Reading a minibinder interface on a DUF4145 domain-containing protein

The surface this binder covers is made of helices, with a hydrophobic stretch of leucine, phenylalanine, valine and isoleucine bordered by acidic and basic side chains. It belongs to a DUF4145 domain-containing protein from Pseudomonadota. The binder has 63 residues and meets it with two helices joined by a loop. All structures here are computed, and every effect on binding is a model's judgment of the interface, not a measurement.

Target sequence: MTDLREQYRATTLRILGNFQLLEFALKAYIGRCYKIIHSRVGGTILFDYSEKDVEDQPLGRLLGLFAKLNTNTELIARLRKLQTERNHIAHRSLLIAMSAAYDRGAVEDKYIEYVDLEDELVECLQGLIEENRQPKLRGQSAA

Starting binder: MSKLSARQKRINMQIAQSKFFIELSSFLIKYYKEDGDDFAKEAIITLKGIKKYYQELLKELLQ

Predicted starting complex, target first:
């Protein structure tokens, strides 16, 4: 009983922390894209960009910006699903912790779902890192 | 053909994930070191903490 609750709590906290990594990685990607755009159009039109344009943006806004800068529609769709799951994690973690009825079966089911979510998050982060390693590819590979 | 318990499969997954998060944190630290503003400095502090957490978890998992 105690071990399951501790595993659930540790996994939940790890997932929430890994969403911070996702936000940092998205901000890094968007910032790189903006620097490329600025360097290519800066003598022609004003492109006023600041790191503050992304620093305090929530995950949903970051994904909106990412979708305008990247053509990997499968990755974008997976990331939007992760955003929905992040919102549910915060709500469901509170409900389980505040519930008067500790239900071992319900916690066990959620733990399994969160392990799968952690795997999906890792896979999406791997995809995002690959997109970061190939700057300028969106303009280069799109016909 | 080896049979892995559910526990051993989870440990193997955590090892792989920890290695990945260490690498990701290192990449992001390098990215933010190119910036000098207060956000980048705080991001580096957070990323170093995350990296250290996963380095310690990896050590424990490889015991």
């Amino acid at each position: 009983m105690t071990d399951l609750r501790e595993q659930y709590r540790a996994t939940t906290l790890r997932i929430l922390g890994n969403f911070q990594l996702l936000e940092f990685a998205l901000k890094a990607y968007i910032g790189r894209c903006y620097k490329i755009i600025h360097s290519r159009v800066g003598g022609t039109i004003l492109f006023d960009y600041s790191e503050k344009d992304v620093e305090d943006q929530p995950l949903g806004r970051l994904l909106g910006l990412f979708a305008k800068l990247n053509t990997n529609t499968e990755l974008i769709a997976r990331l939007r699903k992760l955003q929905t799951e992040r919102n549910h994690i915060a709500h469901r973690s509170l409900l389980i912790a505040m519930s008067a009825a500790y239900d071992r079966g319900a916690v066990e089911d959620k733990y399994i779902e969160y392990v799968d979510l952690e795997d999906e998050l890792v896979e999406c982060l791997q995809g995002l890192i690959e997109e970061n390693r190939q700057p300028k590819l969106r303009g280069q590979s799109a016909a | 053909m080896s049979k892995l318990s559910a526990r051993q499969k989870r440990i193997n997954m955590q090892i792989a994930q920890s290695k990945f998060f260490i690498e990701l944190s290192s990449f992001l630290i390098k990215y933010y070191k190119e910036d000098g503003d207060d956000f980048a400095k705080e991001a580096i502090i957070t990323l170093k903490g995350i990296k250290k957490y996963y380095q310690e978890l990896l050590k424990e998992l490889l015991q």

Each variant is made from the baseline, the best design so far, and compared with it. Mutations are always in the binder, and target residues are identified as such.

What happens with serine in place of Asp37 and phenylalanine in place of Leu57?

Prediction: The variant scores above the starting design and becomes the baseline. In the loop, Asp37 sits near the like charge of target Glu55, a repulsion that serine probably relieves. On helix 2, Leu57 has no lasting contact, whereas phenylalanine lies against target Arg14. Binder Arg10 also gains a salt bridge to target Asp119. Either mutation could account for the gain.

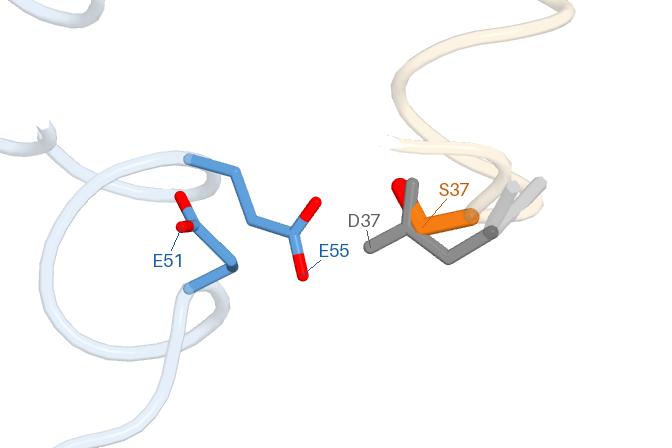
Serine in place of Asp37 near target Glu51 and Glu55, with the old side chain gray, the new one orange and target residues blue. The close-ups each come from a single predicted structure, whose polar contacts are dashed; the text goes by what most predictions agree on, which may be fewer bonds.

How does the binder fare with leucine in place of Gln17 and glutamate in place of Phe57?

Prediction: It ranks far worse, and the model cannot place it reliably. Gln17, on helix 1, hydrogen-bonds to target Asp119 and touches target Val122. Leucine cannot make that bond, and glutamate removes the ring beside target Arg14, so both losses may matter.

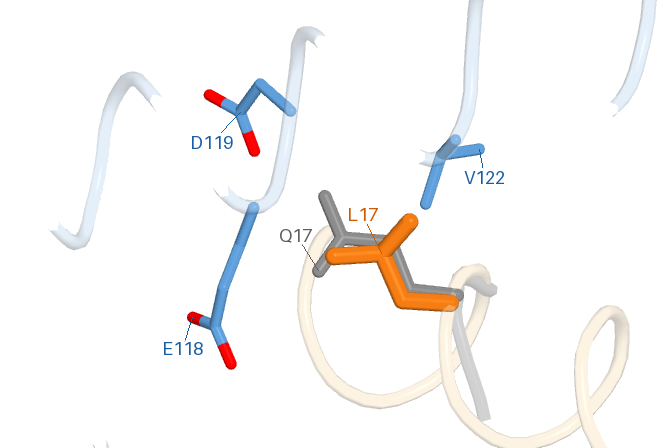
Leucine in place of Gln17, overlaid on the baseline pose, with target Glu118, Asp119 and Val122.

What about phenylalanine in place of Leu28 and proline in place of Phe57?

Prediction: Binding is predicted to be much weaker, with no dependable bound arrangement. Leu28, on helix 1, rests against target Phe24 and Ala25, where a ring may be too bulky. Proline gives up the aromatic contact with target Arg14 and could also distort helix 2.

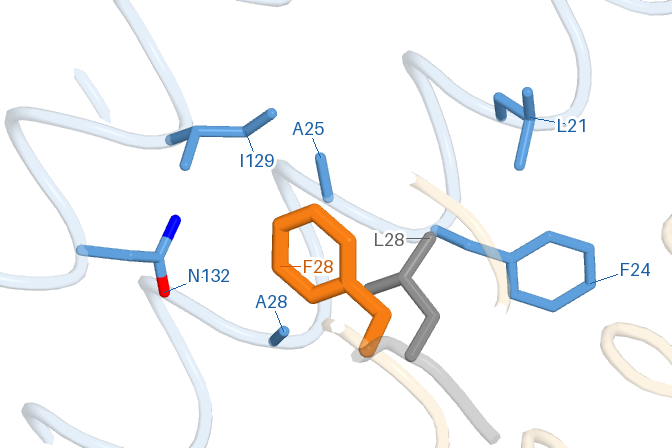
Phenylalanine in place of Leu28, near target Leu21, Phe24 and Ala25.

What follows from tyrosine in place of Phe39 and leucine in place of Ala43?

Prediction: These helix 2 mutations are expected to hurt. Phe39 lies against target Phe24, Lys27 and Glu55. Tyrosine hydrogen-bonds to that lysine and the glutamate's backbone but leaves target Phe24, which position 43 touches before and after. Binder Tyr32 also stops packing there, and binder Arg10 loses its salt bridges. The new bonds apparently fail to repay these losses.

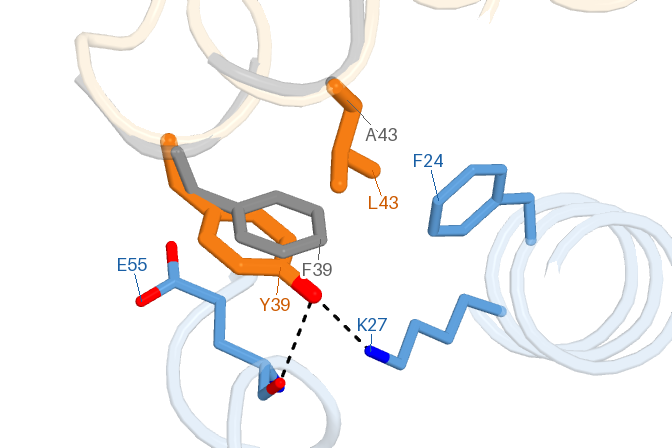
Tyrosine in place of Phe39 and leucine in place of Ala43, with target Phe24, Lys27 and Glu55.

How do tyrosine in place of Phe20 and phenylalanine in place of Leu28 compare with the baseline?

Prediction: The variant scores far below it, and its placement is uncertain. Phe20, on helix 1, covers target Leu125 and Gln126, where an added hydroxyl may be costly to bury. Crowding at position 28 is again possible, though the two effects cannot be separated.

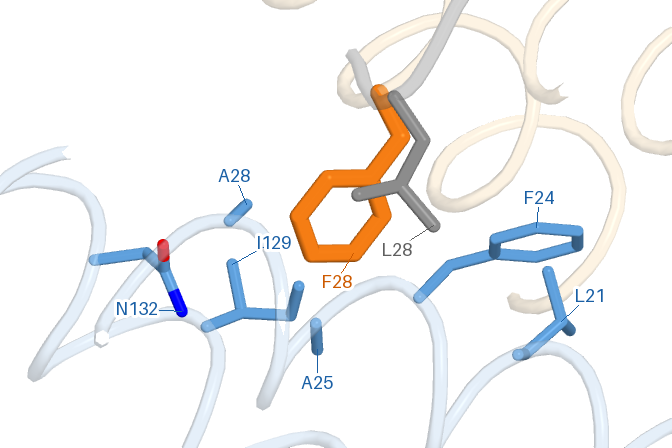
Phenylalanine in place of Leu28, with target Phe24, Ala25, Ala28 and Ile129.

What is the effect of leucine in place of Thr46 and glutamate in place of Tyr53?

Prediction: Affinity is expected to fall sharply, and no clear binding mode emerges. On the baseline's helix 2, Thr46 meets target Phe24, while Tyr53 leans on and hydrogen-bonds to target Arg14. Leucine may crowd the former, and an opposite charge may be a poor substitute for a ring beside the latter.

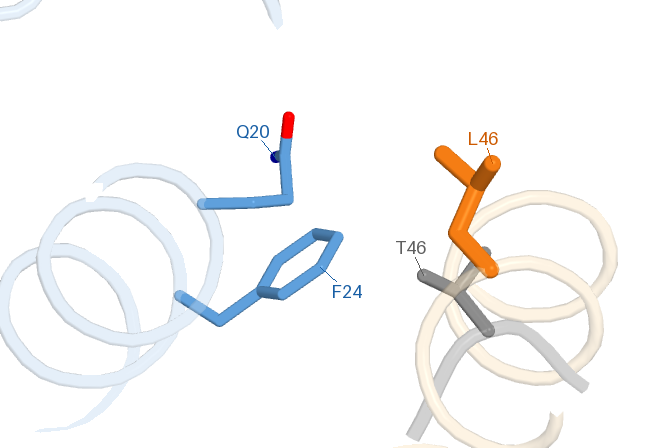
Leucine in place of Thr46, beside target Gln20 and Phe24.

What comes of leucine in place of Gln14 and threonine in place of Leu47?

Prediction: The pair is expected to help, and both mutations join the baseline. Position 14, on helix 1, only grazes the target with either side chain. On helix 2, position 47 shifts its contact from target Phe24 to target Leu21, and binder Ile50 reaches target Gly17. The smaller threonine may let the helix settle differently, but the contacts offer no firm explanation.

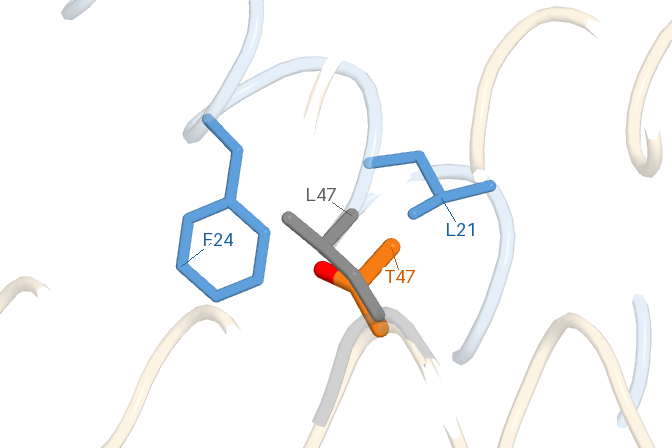
Threonine in place of Leu47, with target Leu21 and Phe24.

How does a variant with lysine in place of Leu28 and isoleucine in place of Phe39 rank?

Prediction: It ranks far worse and finds no convincing position on the target. Leu28 now sits among target Leu21, Phe24 and Ala25, a nonpolar patch likely to resist a charge. Isoleucine also lacks the flat ring with which Phe39 spans target Phe24, Lys27 and Glu55.

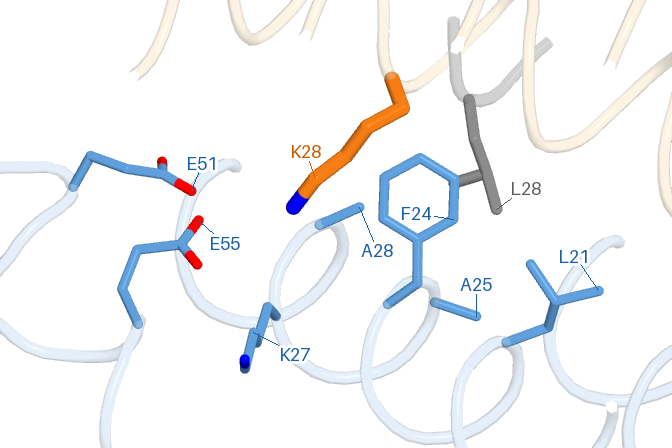
Lysine in place of Leu28, with target Leu21, Phe24, Ala25, Glu51 and Glu55.

What happens with histidine in place of Phe21 and glutamine in place of Leu28?

Prediction: This variant is predicted to bind far more weakly, and its contacts are too uncertain to read. Binder Phe21, on helix 1, touches target Asn18, Leu21, Val122 and Leu125. Both mutations put polar groups opposite a largely hydrophobic surface, where shedding their water is probably costly.

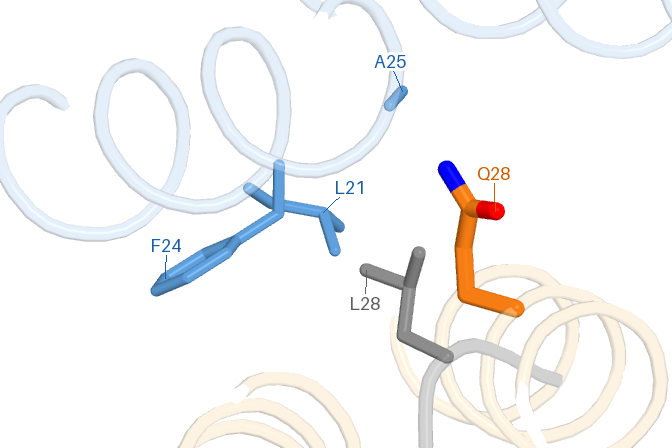
Glutamine in place of Leu28, facing target Leu21, Phe24 and Ala25.

What about aspartate in place of Leu14 and valine in place of Leu28?

Prediction: The design scores far below the baseline, with no trustworthy model of the complex. Aspartate brings a negative charge near target Glu118, though target Arg14 is also close. Valine may be too short to fill Leu28's place, and both new residues favor helices less than leucine does.

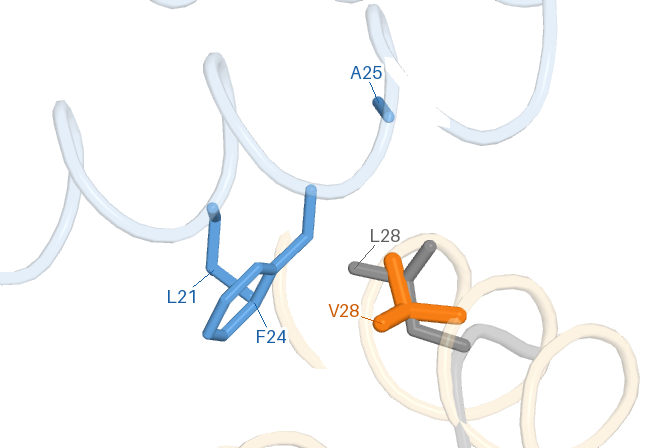
Valine in place of Leu28, near target Leu21, Phe24 and Ala25.

What do methionine in place of Leu28 and aspartate in place of Tyr54 do?

Prediction: They are expected to reduce affinity greatly. Methionine still touches target Phe24 and Ala25 but misses target Leu21. On helix 2, aspartate keeps a hydrogen bond to target Asn18 while losing tyrosine's packing against target Arg14. Binder Arg10 also loses its salt bridge to target Glu118. New contacts elsewhere seem not to compensate.

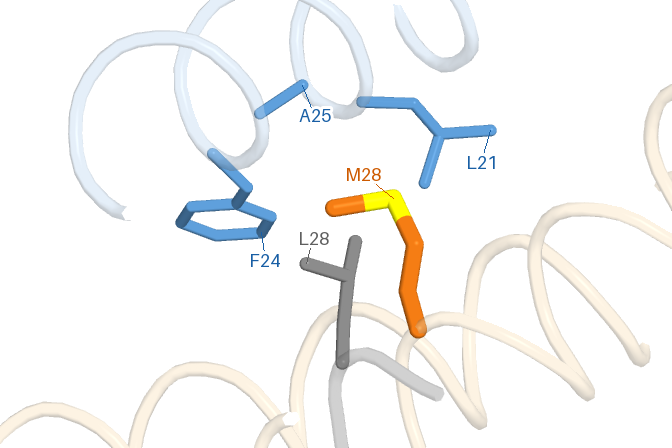
Methionine in place of Leu28, with target Leu21, Phe24 and Ala25.

How does the binder fare with arginine in place of Phe39 and asparagine in place of Tyr53?

Prediction: It ranks far worse. Arginine forms salt bridges with target Glu55 and Asp56 but gives up target Phe24 and Lys27. Asparagine loses tyrosine's hold on target Arg14. Taken together, the aromatic contacts appear to be worth more than the added charge pairing.

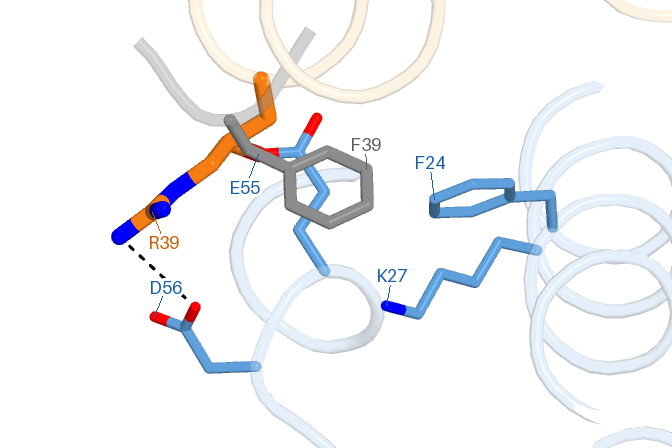
Arginine in place of Phe39, with target Phe24, Lys27, Glu55 and Asp56.

What results from lysine in place of Ala16, leucine in place of Phe21, phenylalanine in place of Tyr32 and valine in place of Asp35?

Prediction: This helix 1 variant is predicted to bind more tightly, and all four mutations are carried forward. Valine rests against target Glu51, where aspartate presents a like charge, so relief of repulsion is a plausible contributor. Phe32 stays on target Phe24 without tyrosine's hydrogen bond to its backbone. Binder Leu21 retains only target Asn18 among the ring's partners, and position 16 remains out of steady contact. No single mutation can be credited.

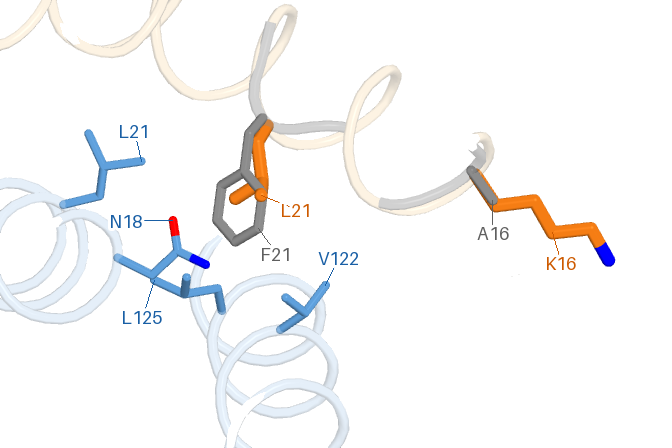
Leucine in place of Phe21 and lysine in place of Ala16, with target Asn18, Leu21, Val122 and Leu125.

What changes with tyrosine in place of Phe32 and isoleucine in place of Thr47?

Prediction: The variant ranks about level with the baseline, which stays. Tyrosine restores the hydrogen bond to the backbone of target Phe24, and isoleucine presses on target Leu21 and Phe24, which threonine now only brushes. Contacts lost by binder Leu28 and Ile50 may offset these additions.

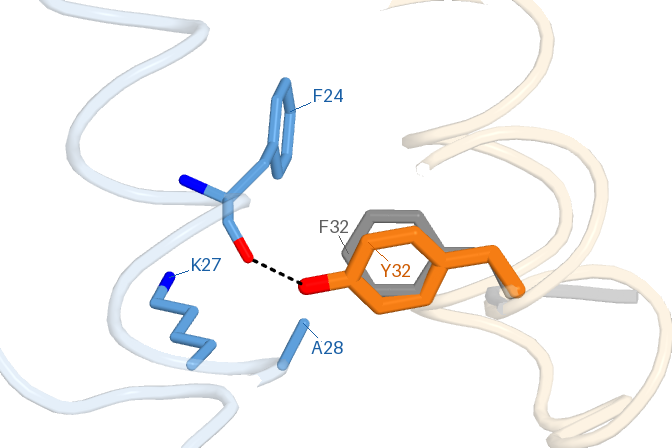
Tyrosine in place of Phe32, beside target Phe24, Lys27 and Ala28.

What about glutamate in place of Leu14 and tryptophan in place of Phe39?

Prediction: Expected affinity hardly changes, and neither is kept. Position 14 remains at the fringe, near target Arg14. Tryptophan preserves the packing against target Phe24, Lys27 and Glu55 and hydrogen-bonds to the glutamate's backbone. Staying on target Phe24 may be why this ring is tolerated.

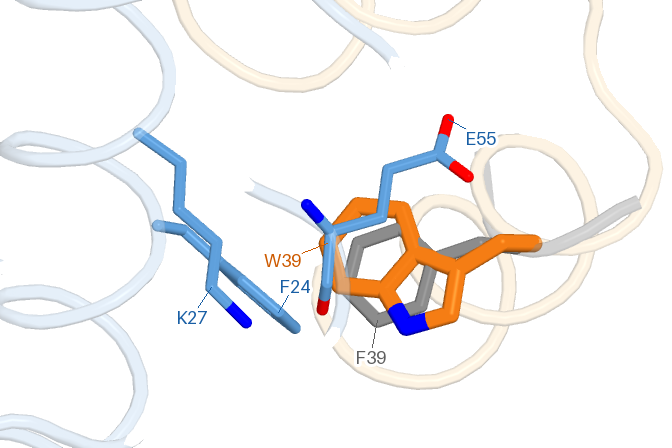
Tryptophan in place of Phe39, with target Phe24, Lys27 and Glu55.

How do asparagine in place of Ser26 and threonine in place of Ser37 perform?

Prediction: They score about the same as the baseline and are not adopted. Position 26, on helix 1, has no persistent target contact either way. Threonine hydrogen-bonds to target Glu55, as serine now does, and adds packing against target Glu51 and Glu55 without evident benefit.

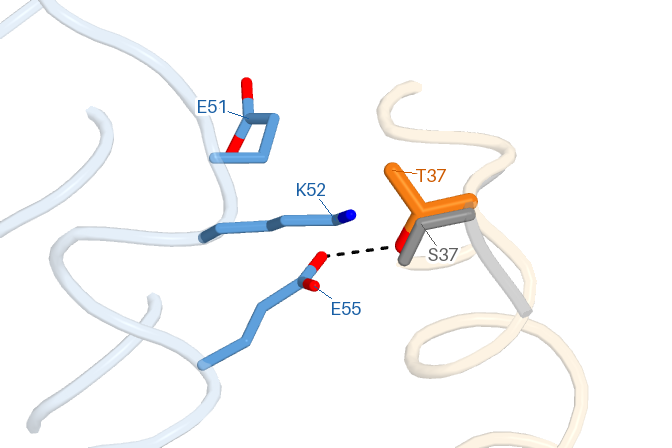
Threonine in place of Ser37, near target Glu51, Lys52 and Glu55.

What follows from phenylalanine in place of Leu24, valine in place of Ile45, isoleucine in place of Thr47 and leucine in place of Phe57?

Prediction: Modelled binding is about as strong, so the baseline stands. On helix 1, the new ring keeps Leu24's partners, target Leu21, Leu125 and Ile129, and adds target Ala25. Ile47 engages target Leu21 and Phe24, while position 45 stays off the interface. Leu57 scarcely reaches target Arg14, so gains and losses may cancel.

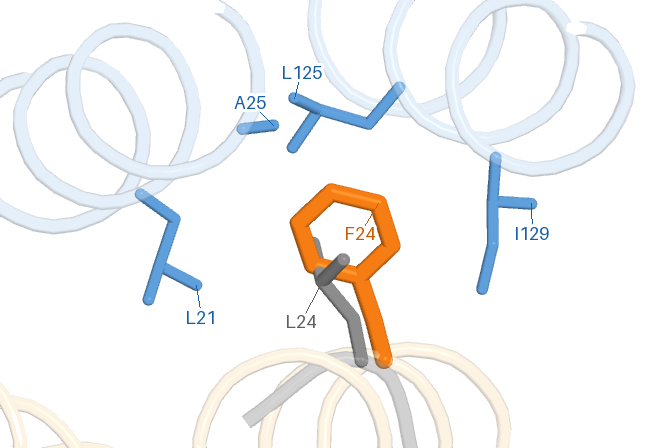
Phenylalanine in place of Leu24, with target Leu21, Ala25, Leu125 and Ile129.

What happens with proline in place of Ala6, asparagine in place of Ser26, tyrosine in place of Phe32 and leucine in place of Phe57?

Prediction: The ranking is essentially unchanged, and none is carried forward. Positions 6 and 26 on helix 1 make no lasting target contact. Tyr32 regains its bond to the backbone of target Phe24, while Leu57 only skims target Arg14, suggesting that a ring at position 57 is not essential.

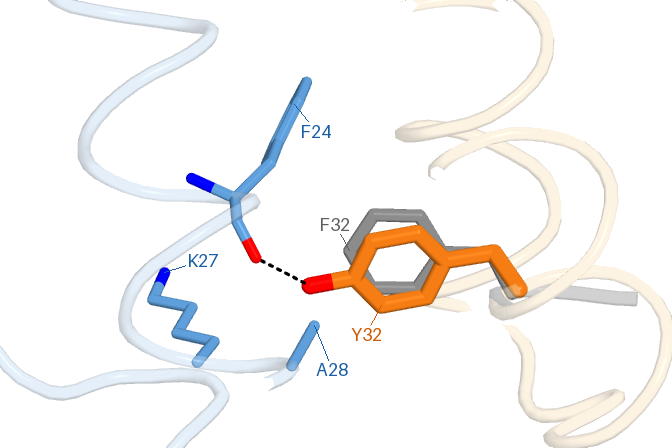
Tyrosine in place of Phe32, near target Phe24, Lys27 and Ala28.

What is the effect of lysine in place of Met13 and tyrosine in place of Phe32?

Prediction: The pair is expected neither to help nor to hurt, and the baseline holds. Met13, on helix 1, hardly meets target Asp119, whereas lysine forms a salt bridge with it. Tyr32 again bonds to the target backbone, but binder Leu28 loses touch with target Leu21. Polar contacts must compete with water, which may limit their value here.

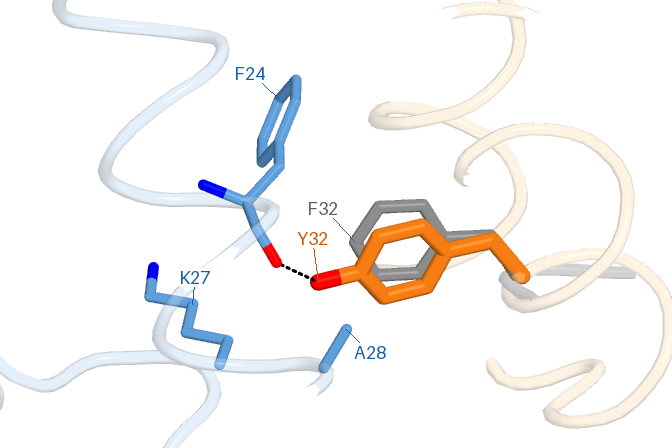
Tyrosine in place of Phe32, with target Phe24, Lys27 and Ala28.

The best design overall carries Leu14, Lys16, Leu21, Phe32, Val35, Ser37, Thr47 and Phe57. It ranks far better than the start, and its interface is predicted with confidence.

Its sequence: MSKLSARQKRINMLIKQSKFLIELSSFLIKYFKEVGSDFAKEAIITTKGIKKYYQEFLKELLQ

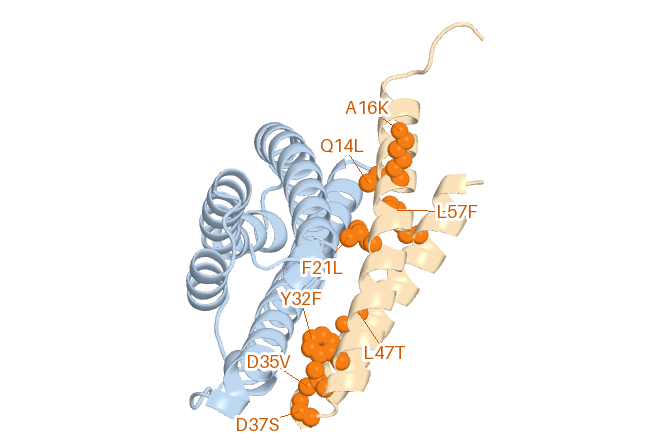
The whole final complex, with the target pale blue, the binder pale orange and side chains that differ from the start as orange spheres.

The predictions favor a binder that covers target Leu21, Phe24, Ala25, Leu125 and Ile129 with nonpolar side chains, supplied here by binder Phe20, Leu24, Phe27 and Leu28. Leucine is the safest choice at position 28: every variant replacing it ranks far worse, although each also carries another mutation. Position 39 appears to need a ring that stays on target Phe24, as phenylalanine and tryptophan do. Position 32 accepts phenylalanine or tyrosine, and position 47 threonine or isoleucine.

Around that center, the predictions favor keeping binder Tyr53 and Tyr54 against target Arg14, binder Gln17 hydrogen-bonded to target Asp119, and binder Arg10 paired with target Glu118 and Asp119. Small, uncharged residues at positions 35 and 37 suit the neighborhood of target Glu51 and Glu55. Because mutations come in groups, these preferences are inferences. They argue against acidic side chains beside that glutamate pair, polar groups in the hydrophobic center, and trading aromatic packing for extra hydrogen bonds or salt bridges.